Researcher: The target is 8-oxo-dGTP diphosphatase from Flavobacterium lacus: MLNVTCAIILFQTKILVTQRSESMKLPLKWEFPGGKLEMGESEEACIIREIKEEINLNILPLKKLSNCIHDYGSFQINLIPFVAKHISGEIHLTEHKAYQLLDKKELLSLDWAEADLPIVEEFLKLEL

The starting binder is a nanobody: EVQLVESGGGLVQAGGSLRLSCVASGITVSTYALAWYRQPPGNERDWVATIDEDLLLYADSVKGRFTVSRDNAKNTLYLQMNSLEPEDTATYYCWDNQNLIWGQGTLVTVSS

Co-folded model of the target and the binder:
Amino acid sequence: MLNVTCAIILFQTKILVTQRSESMKLPLKWEFPGGKLEMGESEEACIIREIKEEINLNILPLKKLSNCIHDYGSFQINLIPFVAKHISGEIHLTEHKAYQLLDKKELLSLDWAEADLPIVEEFLKLEL
Amino acid sequence: EVQLVESGGGLVQAGGSLRLSCVASGITVSTYALAWYRQPPGNERDWVATIDEDLLLYADSVKGRFTVSRDNAKNTLYLQMNSLEPEDTATYYCWDNQNLIWGQGTLVTVSS
């Protein structure tokens, strides 16, 4: 089981979403960015580190959402989601193919990775 | 070594007030993004307030009731909590967003 943090990043009134590259598993699917939890690292520290590394943004975690366990057949993921606020930095992708800044109502129009769908649905119910 | 030590928690009646302190060592509170979080019994930690230079941010649930401030001479971060409600019952933590360090927490219990 892989423990992976991800962030729903609030960029003022928009939500940052990222697209997986052609070379990744689940190519070209959309996801909330994040990465693997390291030994001895808190979930908050992990998501702050991963977003800085992958997107060049400094974020503040605001709220943890429900973990999502998903079985892709050949591997199982425990996705650990946070709603986070953009503090500073400009978007620069190091691994992802593309990004979009979307309104909340636009989120369901994307071709999401399956593990992310329950997180999108929980986020749509929140009033922040 | 960076350390954050919270104090000032306790039992208070609904409608009352309480001031929490977070004494820092190994950093200077005036130059770091620092925050308050709280963990209600049996729940996840939630963000409460942040101070970053002149920027003050508050969760909607505490806006207008809680005030974050700092005293540079004492290297201390404060959380003034007014108009307390039973839903404010939690362990309150100080957080250094730059060094990724938590304090040990201080328990606040608000009775009805």
């Amino acid at each position: 089981m892989l423990n992976v943090t991800c962030a729903i990043i609030l960029f003022q009134t928009k939500i940052l979403v990222t697209q997986r590259s052609e070379s990744m598993k689940l190519p070209l699917k959309w996801e909330f960015p994040g990465g693997k939890l390291e030994m001895g690292e808190s979930e908050e520290a992990c998501i702050i580190r991963e977003i800085k590394e992958e997107i060049n943004l400094n974020i503040l975690p605001l709220k943890k959402l429900s973990n999502c366990i998903h079985d892709y057949g050949s591997f199982q993921i425990n996705l650990i989601p946070f709603v986070a606020k953009h503090i500073s930095g400009e978007i620069h992708l190091t691994e992802h193919k593309a990004y979009q800044l979307l309104d909340k109502k636009e989120l369901l129009s994307l071709d999401w990775a399956e593990a992310d769908l329950p997180i999108v649905e929980e986020f749509l119910k929140l009033e922040l | 070594e960076v350390q954050l030590v919270e104090s000032g928690g306790g039992l208070v009646q609904a409608g009352g007030s309480l001031r929490l302190s977070c004494v820092a060592s190994g950093i200077t509170v005036s130059t770091y993004a620092l925050a308050w979080y709280r963990q209600p019994p049996g729940n996840e930690r939630d963000w409460v307030a942040t101070i970053d230079e002149d920027l003050l941010l508050y969760a909607d649930s505490v806006k207008g009731r809680f005030t974050v401030s700092r005293d540079n001479a004492k290297n201390t971060l404060y959380l003034q909590m007014n108009s307390l409600e039973p839903e404010d019952t939690a362990t309150y933590y100080c957080w250094d967003n730059q060094n990724l360090i938590w304090g040990q927490g201080t328990l606040v219990t608000v009775s009805s």

How does it sit?

Modeller: Every structure and binding change here is a computational prediction, not an observation. Numbering runs sequentially along each chain, with no antibody scheme.

The binder's framework lies along a target strand. Binder W47 packs on target L60 and L62 and makes a backbone hydrogen bond with L62. Binder Y37 hydrogen-bonds to the target's P61 backbone, and binder E44 forms a salt bridge with target K64. CDR2 reaches target L60 and K85, while CDR3 and framework W102 cover a target helix carrying E44, A45 and I48.

Researcher: Binder N97, in CDR3, hydrogen-bonds to the backbone of target I59. What does N97T do to binding?

Modeller: It weakens predicted binding sharply, so the starting design remains the running best. The mutant has no reliable placement on the target. Shorter threonine may not reach that backbone, but the cause is uncertain.

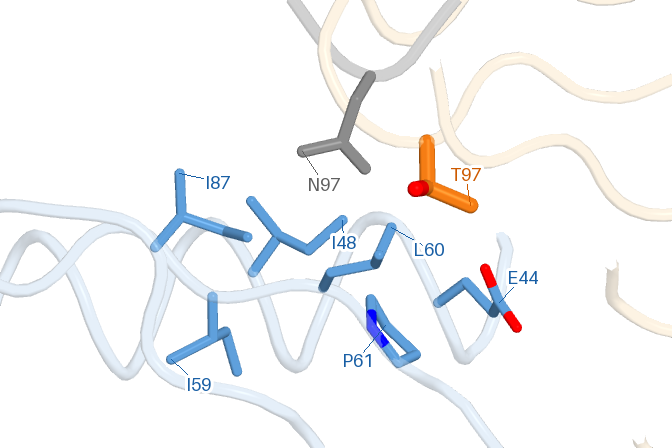
N97T near target I48, I59 and L60, with the old side chain gray, the new one orange and target residues blue. In every panel, a dashed line is a polar contact in that particular model; the text counts only contacts that most of the models share.

Researcher: Take L57A, N97I and L100D together. Binder L57, in CDR2, packs on target K85; in CDR3, N97 bonds to target I59 and L100 rests on target A45 and I48. Is this likely to hurt?

Modeller: No, it is predicted to help, and this mutant becomes the running best. D100 hydrogen-bonds to both the backbone and side chain of target S42, and packs on S42 and A45. Neither A57 nor I97 holds a steady contact, and binder T50 loosens on target L60. The new bonds may contribute, but this mutant cannot separate the three changes.

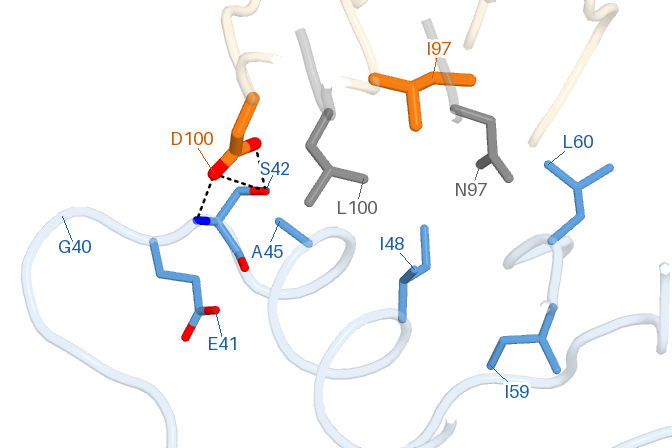
L100D and N97I near target S42, A45, I48, I59 and L60.

Researcher: Binder T50, in CDR2, now only grazes target L60. Does binding go down with T50Y?

Modeller: No, predicted binding goes up, and Y50 joins the running best. Tyrosine packs on L60, probably because its ring spans a gap that threonine leaves and covers the leucine's hydrophobic surface.

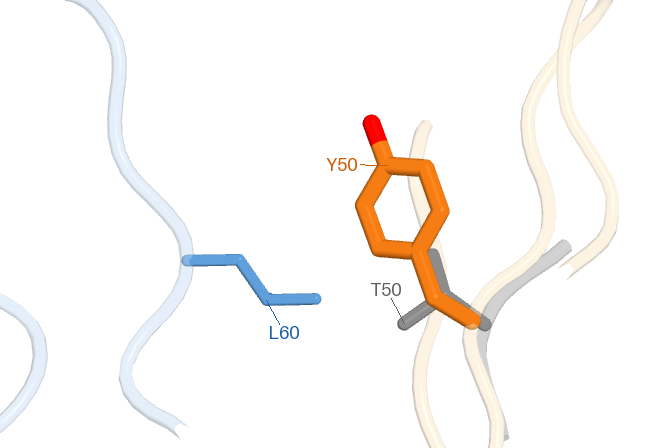
T50Y beside target L60.

Researcher: Binder D100 hydrogen-bonds twice to target S42 and packs on A45. What does going back with D100L do?

Modeller: Modelled binding becomes much weaker, and D100 stays. The mutant finds no dependable pose. Leucine's side chain cannot hydrogen-bond, which suggests that the bonds to S42 help anchor CDR3.

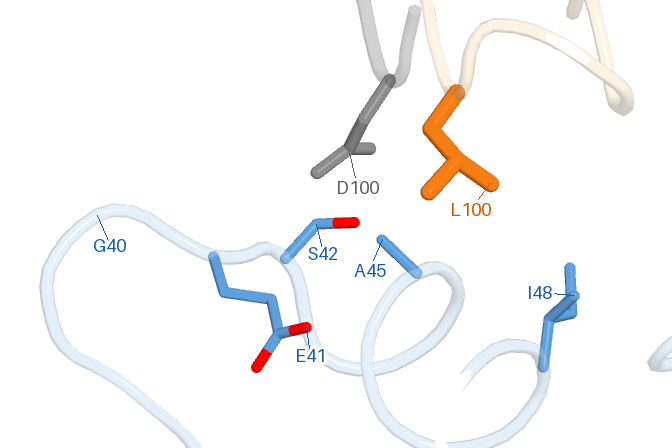
D100L near target S42, A45 and I48.

Researcher: Binder I97 just brushes target I48 and L60. Is reverting it with I97N likely to hurt?

Modeller: Yes, badly, by the prediction, so I97 stays. The model cannot place this mutant with confidence. Isoleucine may suit the hydrophobic surroundings better, though such light contacts explain little.

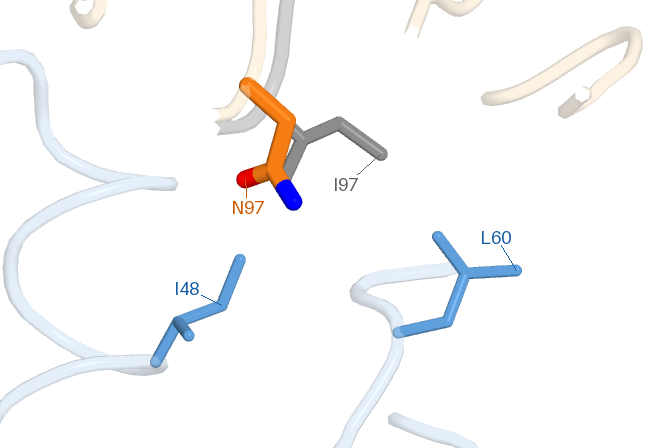
I97N near target I48 and L60.

Researcher: Does binding drop with D100Q, which replaces the binder's aspartate at target S42 and A45?

Modeller: Yes, it is predicted to drop steeply, leaving the running best unchanged. No trustworthy pose emerges. Glutamine can hydrogen-bond, but it is longer and neutral, so it may fit S42 poorly.

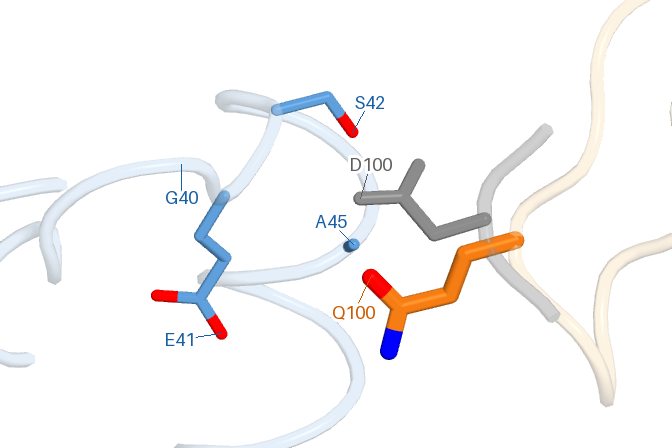
D100Q near target S42 and A45.

Researcher: Binder W95, in CDR3, packs on target E44, A45 and I48. What does W95V do?

Modeller: It greatly weakens computed binding, and W95 is kept. The mutant's position on the target is uncertain. Valine is hydrophobic too, but probably too small to cover the helix as tryptophan does.

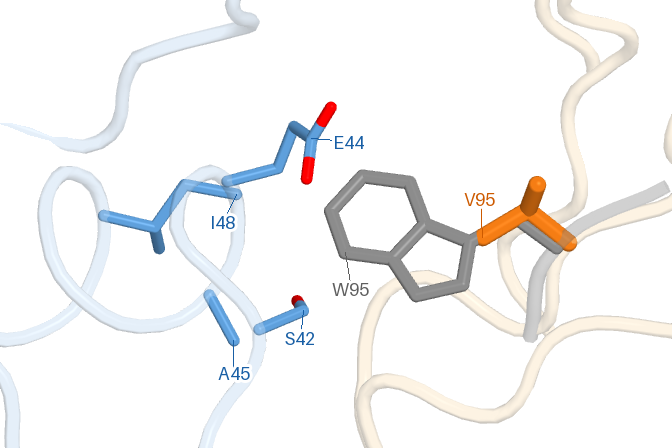
W95V, overlaid on the earlier design's pose, near target E44, A45 and I48.

Researcher: Binder A57 has no lasting contact with the target. Would restoring leucine with A57L hurt?

Modeller: No, it is predicted to help a great deal, and this mutant becomes the running best. L57 packs on target K85 again, probably against the hydrocarbon part of the lysine. The earlier triple change therefore seems to succeed despite L57A.

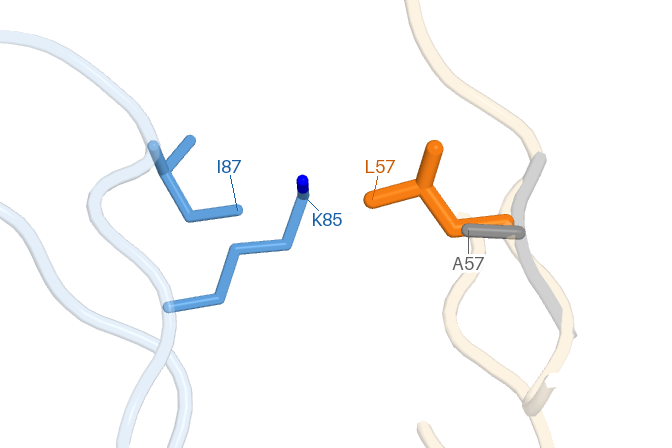
A57L near target K85 and I87.

Researcher: Binder Y50 packs on target L60. Does binding go down after Y50R?

Modeller: Yes, predicted binding falls a long way, so Y50 stays. Arginine still packs on L60, so the contacts alone don't explain it. A flexible, charged side chain is probably a poorer cover for leucine than a ring.

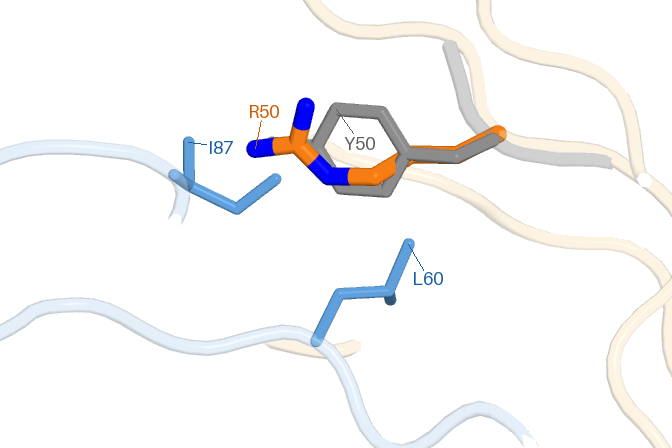
Y50R near target L60 and I87.

Researcher: With L57 restored, binder I97 still only skims target I48 and L60. What does I97N do in this setting?

Modeller: Again it weakens modelled binding heavily, and I97 stays. N97 grazes I48 without regaining its bond to target I59, and binder W95 loses target A45. Isoleucine may matter by helping to position CDR3.

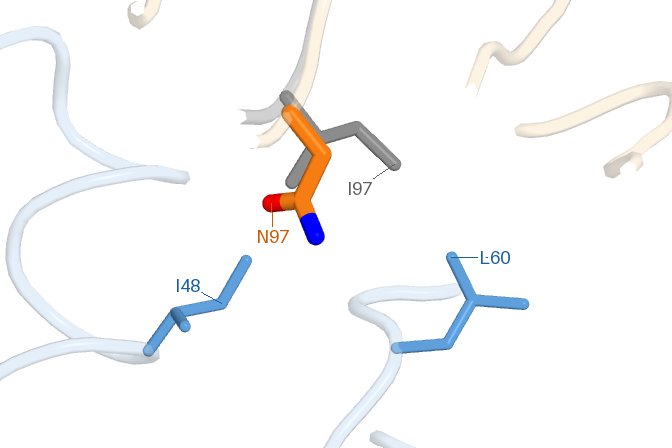
I97N beside target I48 and L60.

Researcher: In the same design, binder D100 keeps its hold on target S42 and A45. Is D100L likely to hurt here?

Modeller: Yes, the prediction is worse, though less drastically than before, and D100 is retained. Leucine packs on target A45 and I48, and binder Y50 gains target I87. However, both S42 bonds disappear and binder W95 loses A45. The added packing apparently cannot make up for that.

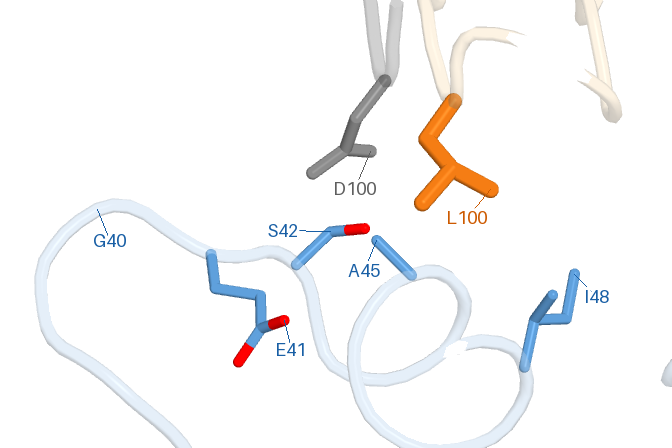
D100L beside target S42, A45 and I48.

Researcher: Does binding decline if Y50W replaces the binder's tyrosine on target L60?

Modeller: Yes, it is predicted to decline, so Y50 remains. Tryptophan packs on L60 and also reaches target I87, yet the extra contact brings no net benefit. The bulkier ring may fit less comfortably.

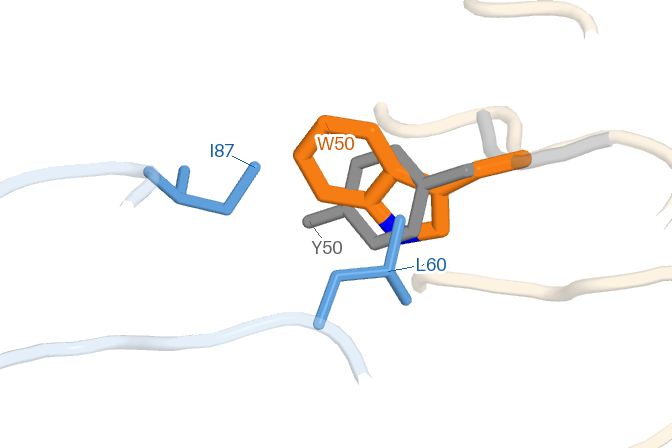
Y50W near target L60 and I87.

Researcher: What does Y50I do, again replacing the binder's ring on target L60?

Modeller: It makes computed binding far weaker, and the running best stands. The mutant has no convincing pose. Isoleucine, short and branched like threonine, may lack the reach, so hydrophobicity alone seems insufficient.

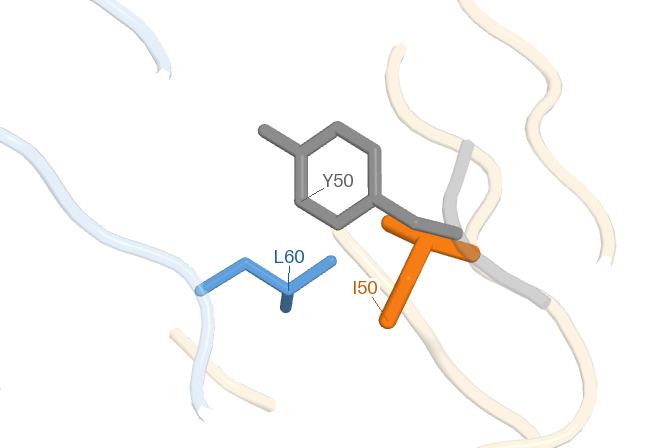
Y50I beside target L60.

Researcher: Binder W95 still lies across target E44, A45 and I48. Is W95E likely to hurt?

Modeller: Yes, severely in the prediction, and W95 stays. No binding arrangement is reliable. Glutamate gives up the broad ring and would put a negative charge near target E44, and either could be responsible.

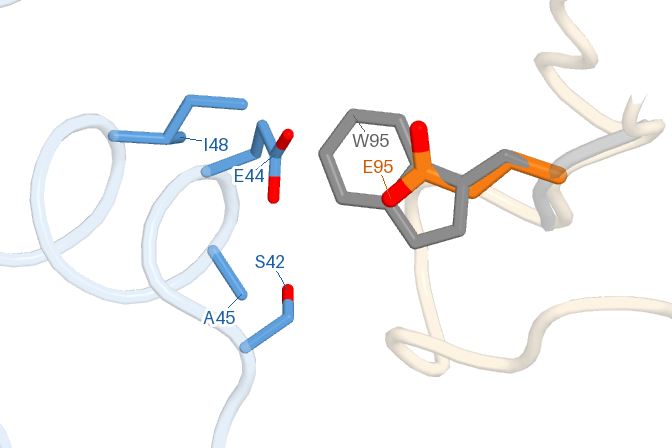
W95E, overlaid on the earlier design's pose, near target E44, A45 and I48.

Researcher: D100N swaps the binder's aspartate, bonded twice to target S42 and touching A45, for its amide. Does binding go down?

Modeller: Yes, predicted binding goes down sharply, so D100 stays. Asparagine keeps the A45 packing and the bond to the serine side chain, but loses the backbone bond. This suggests the site wants a carboxylate, with its charge and two accepting oxygens.

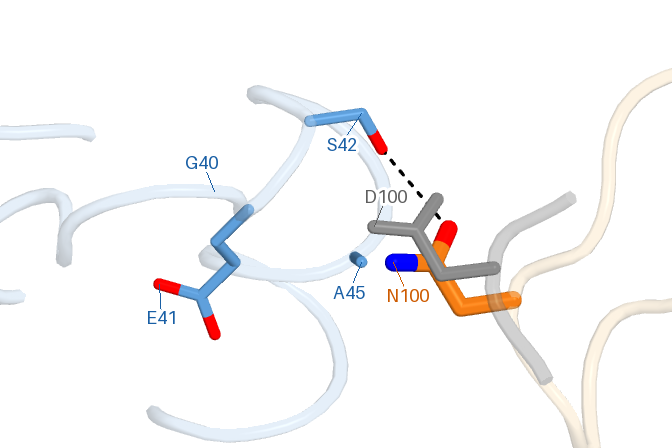
D100N near target S42 and A45.

Researcher: And what does D100H do to that same hold on target S42 and A45?

Modeller: It weakens modelled binding greatly, and the running best is unchanged. Histidine packs on target A45 and I48 but makes neither S42 bond, and binder W95 loses A45. As with leucine, packing on the helix seems a poor substitute for bonding to the serine.

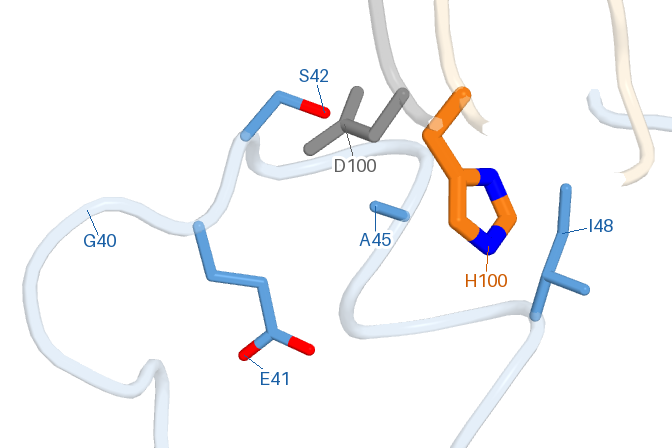
D100H near target S42, A45 and I48.

Researcher: Which design is best overall?

Modeller: The one with T50Y, N97I and L100D, and L57 back in place. It has a confident computed interface and is predicted to bind far better than the start.

Its sequence is: EVQLVESGGGLVQAGGSLRLSCVASGITVSTYALAWYRQPPGNERDWVAYIDEDLLLYADSVKGRFTVSRDNAKNTLYLQMNSLEPEDTATYYCWDIQNDIWGQGTLVTVSS

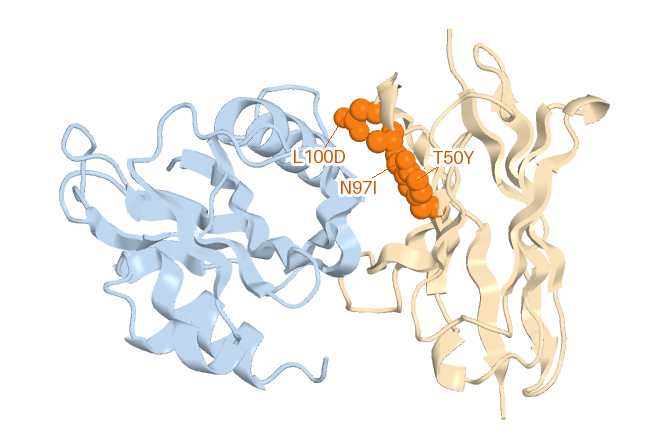
The final complex, with the target pale blue, the binder pale orange and side chains that differ from the start as orange spheres.

Researcher: What does this target want from a binder?

Modeller: The predictions favor a short carboxylate, binder D100, at target S42, and a broad aromatic, binder W95, across the target helix at E44, A45 and I48. They favor tyrosine at binder position 50 over target L60, leucine at 57 against target K85, and isoleucine at 97 despite its faint contact.

The framework carries the rest, although no mutant tests it. Binder Y37 and W47 hold the target strand from L60 to L62, and binder W102 meets target S42 and E44. Binder E44, R45 and D46 form salt bridges with target K64, E44 and K63, respectively.

The predictions argue against neutral replacements for binder D100, small or acidic residues at 95, alanine at 57, and threonine or asparagine at 97. At 50, short, charged and bulkier side chains all fare worse than tyrosine, even one that touches more of the target.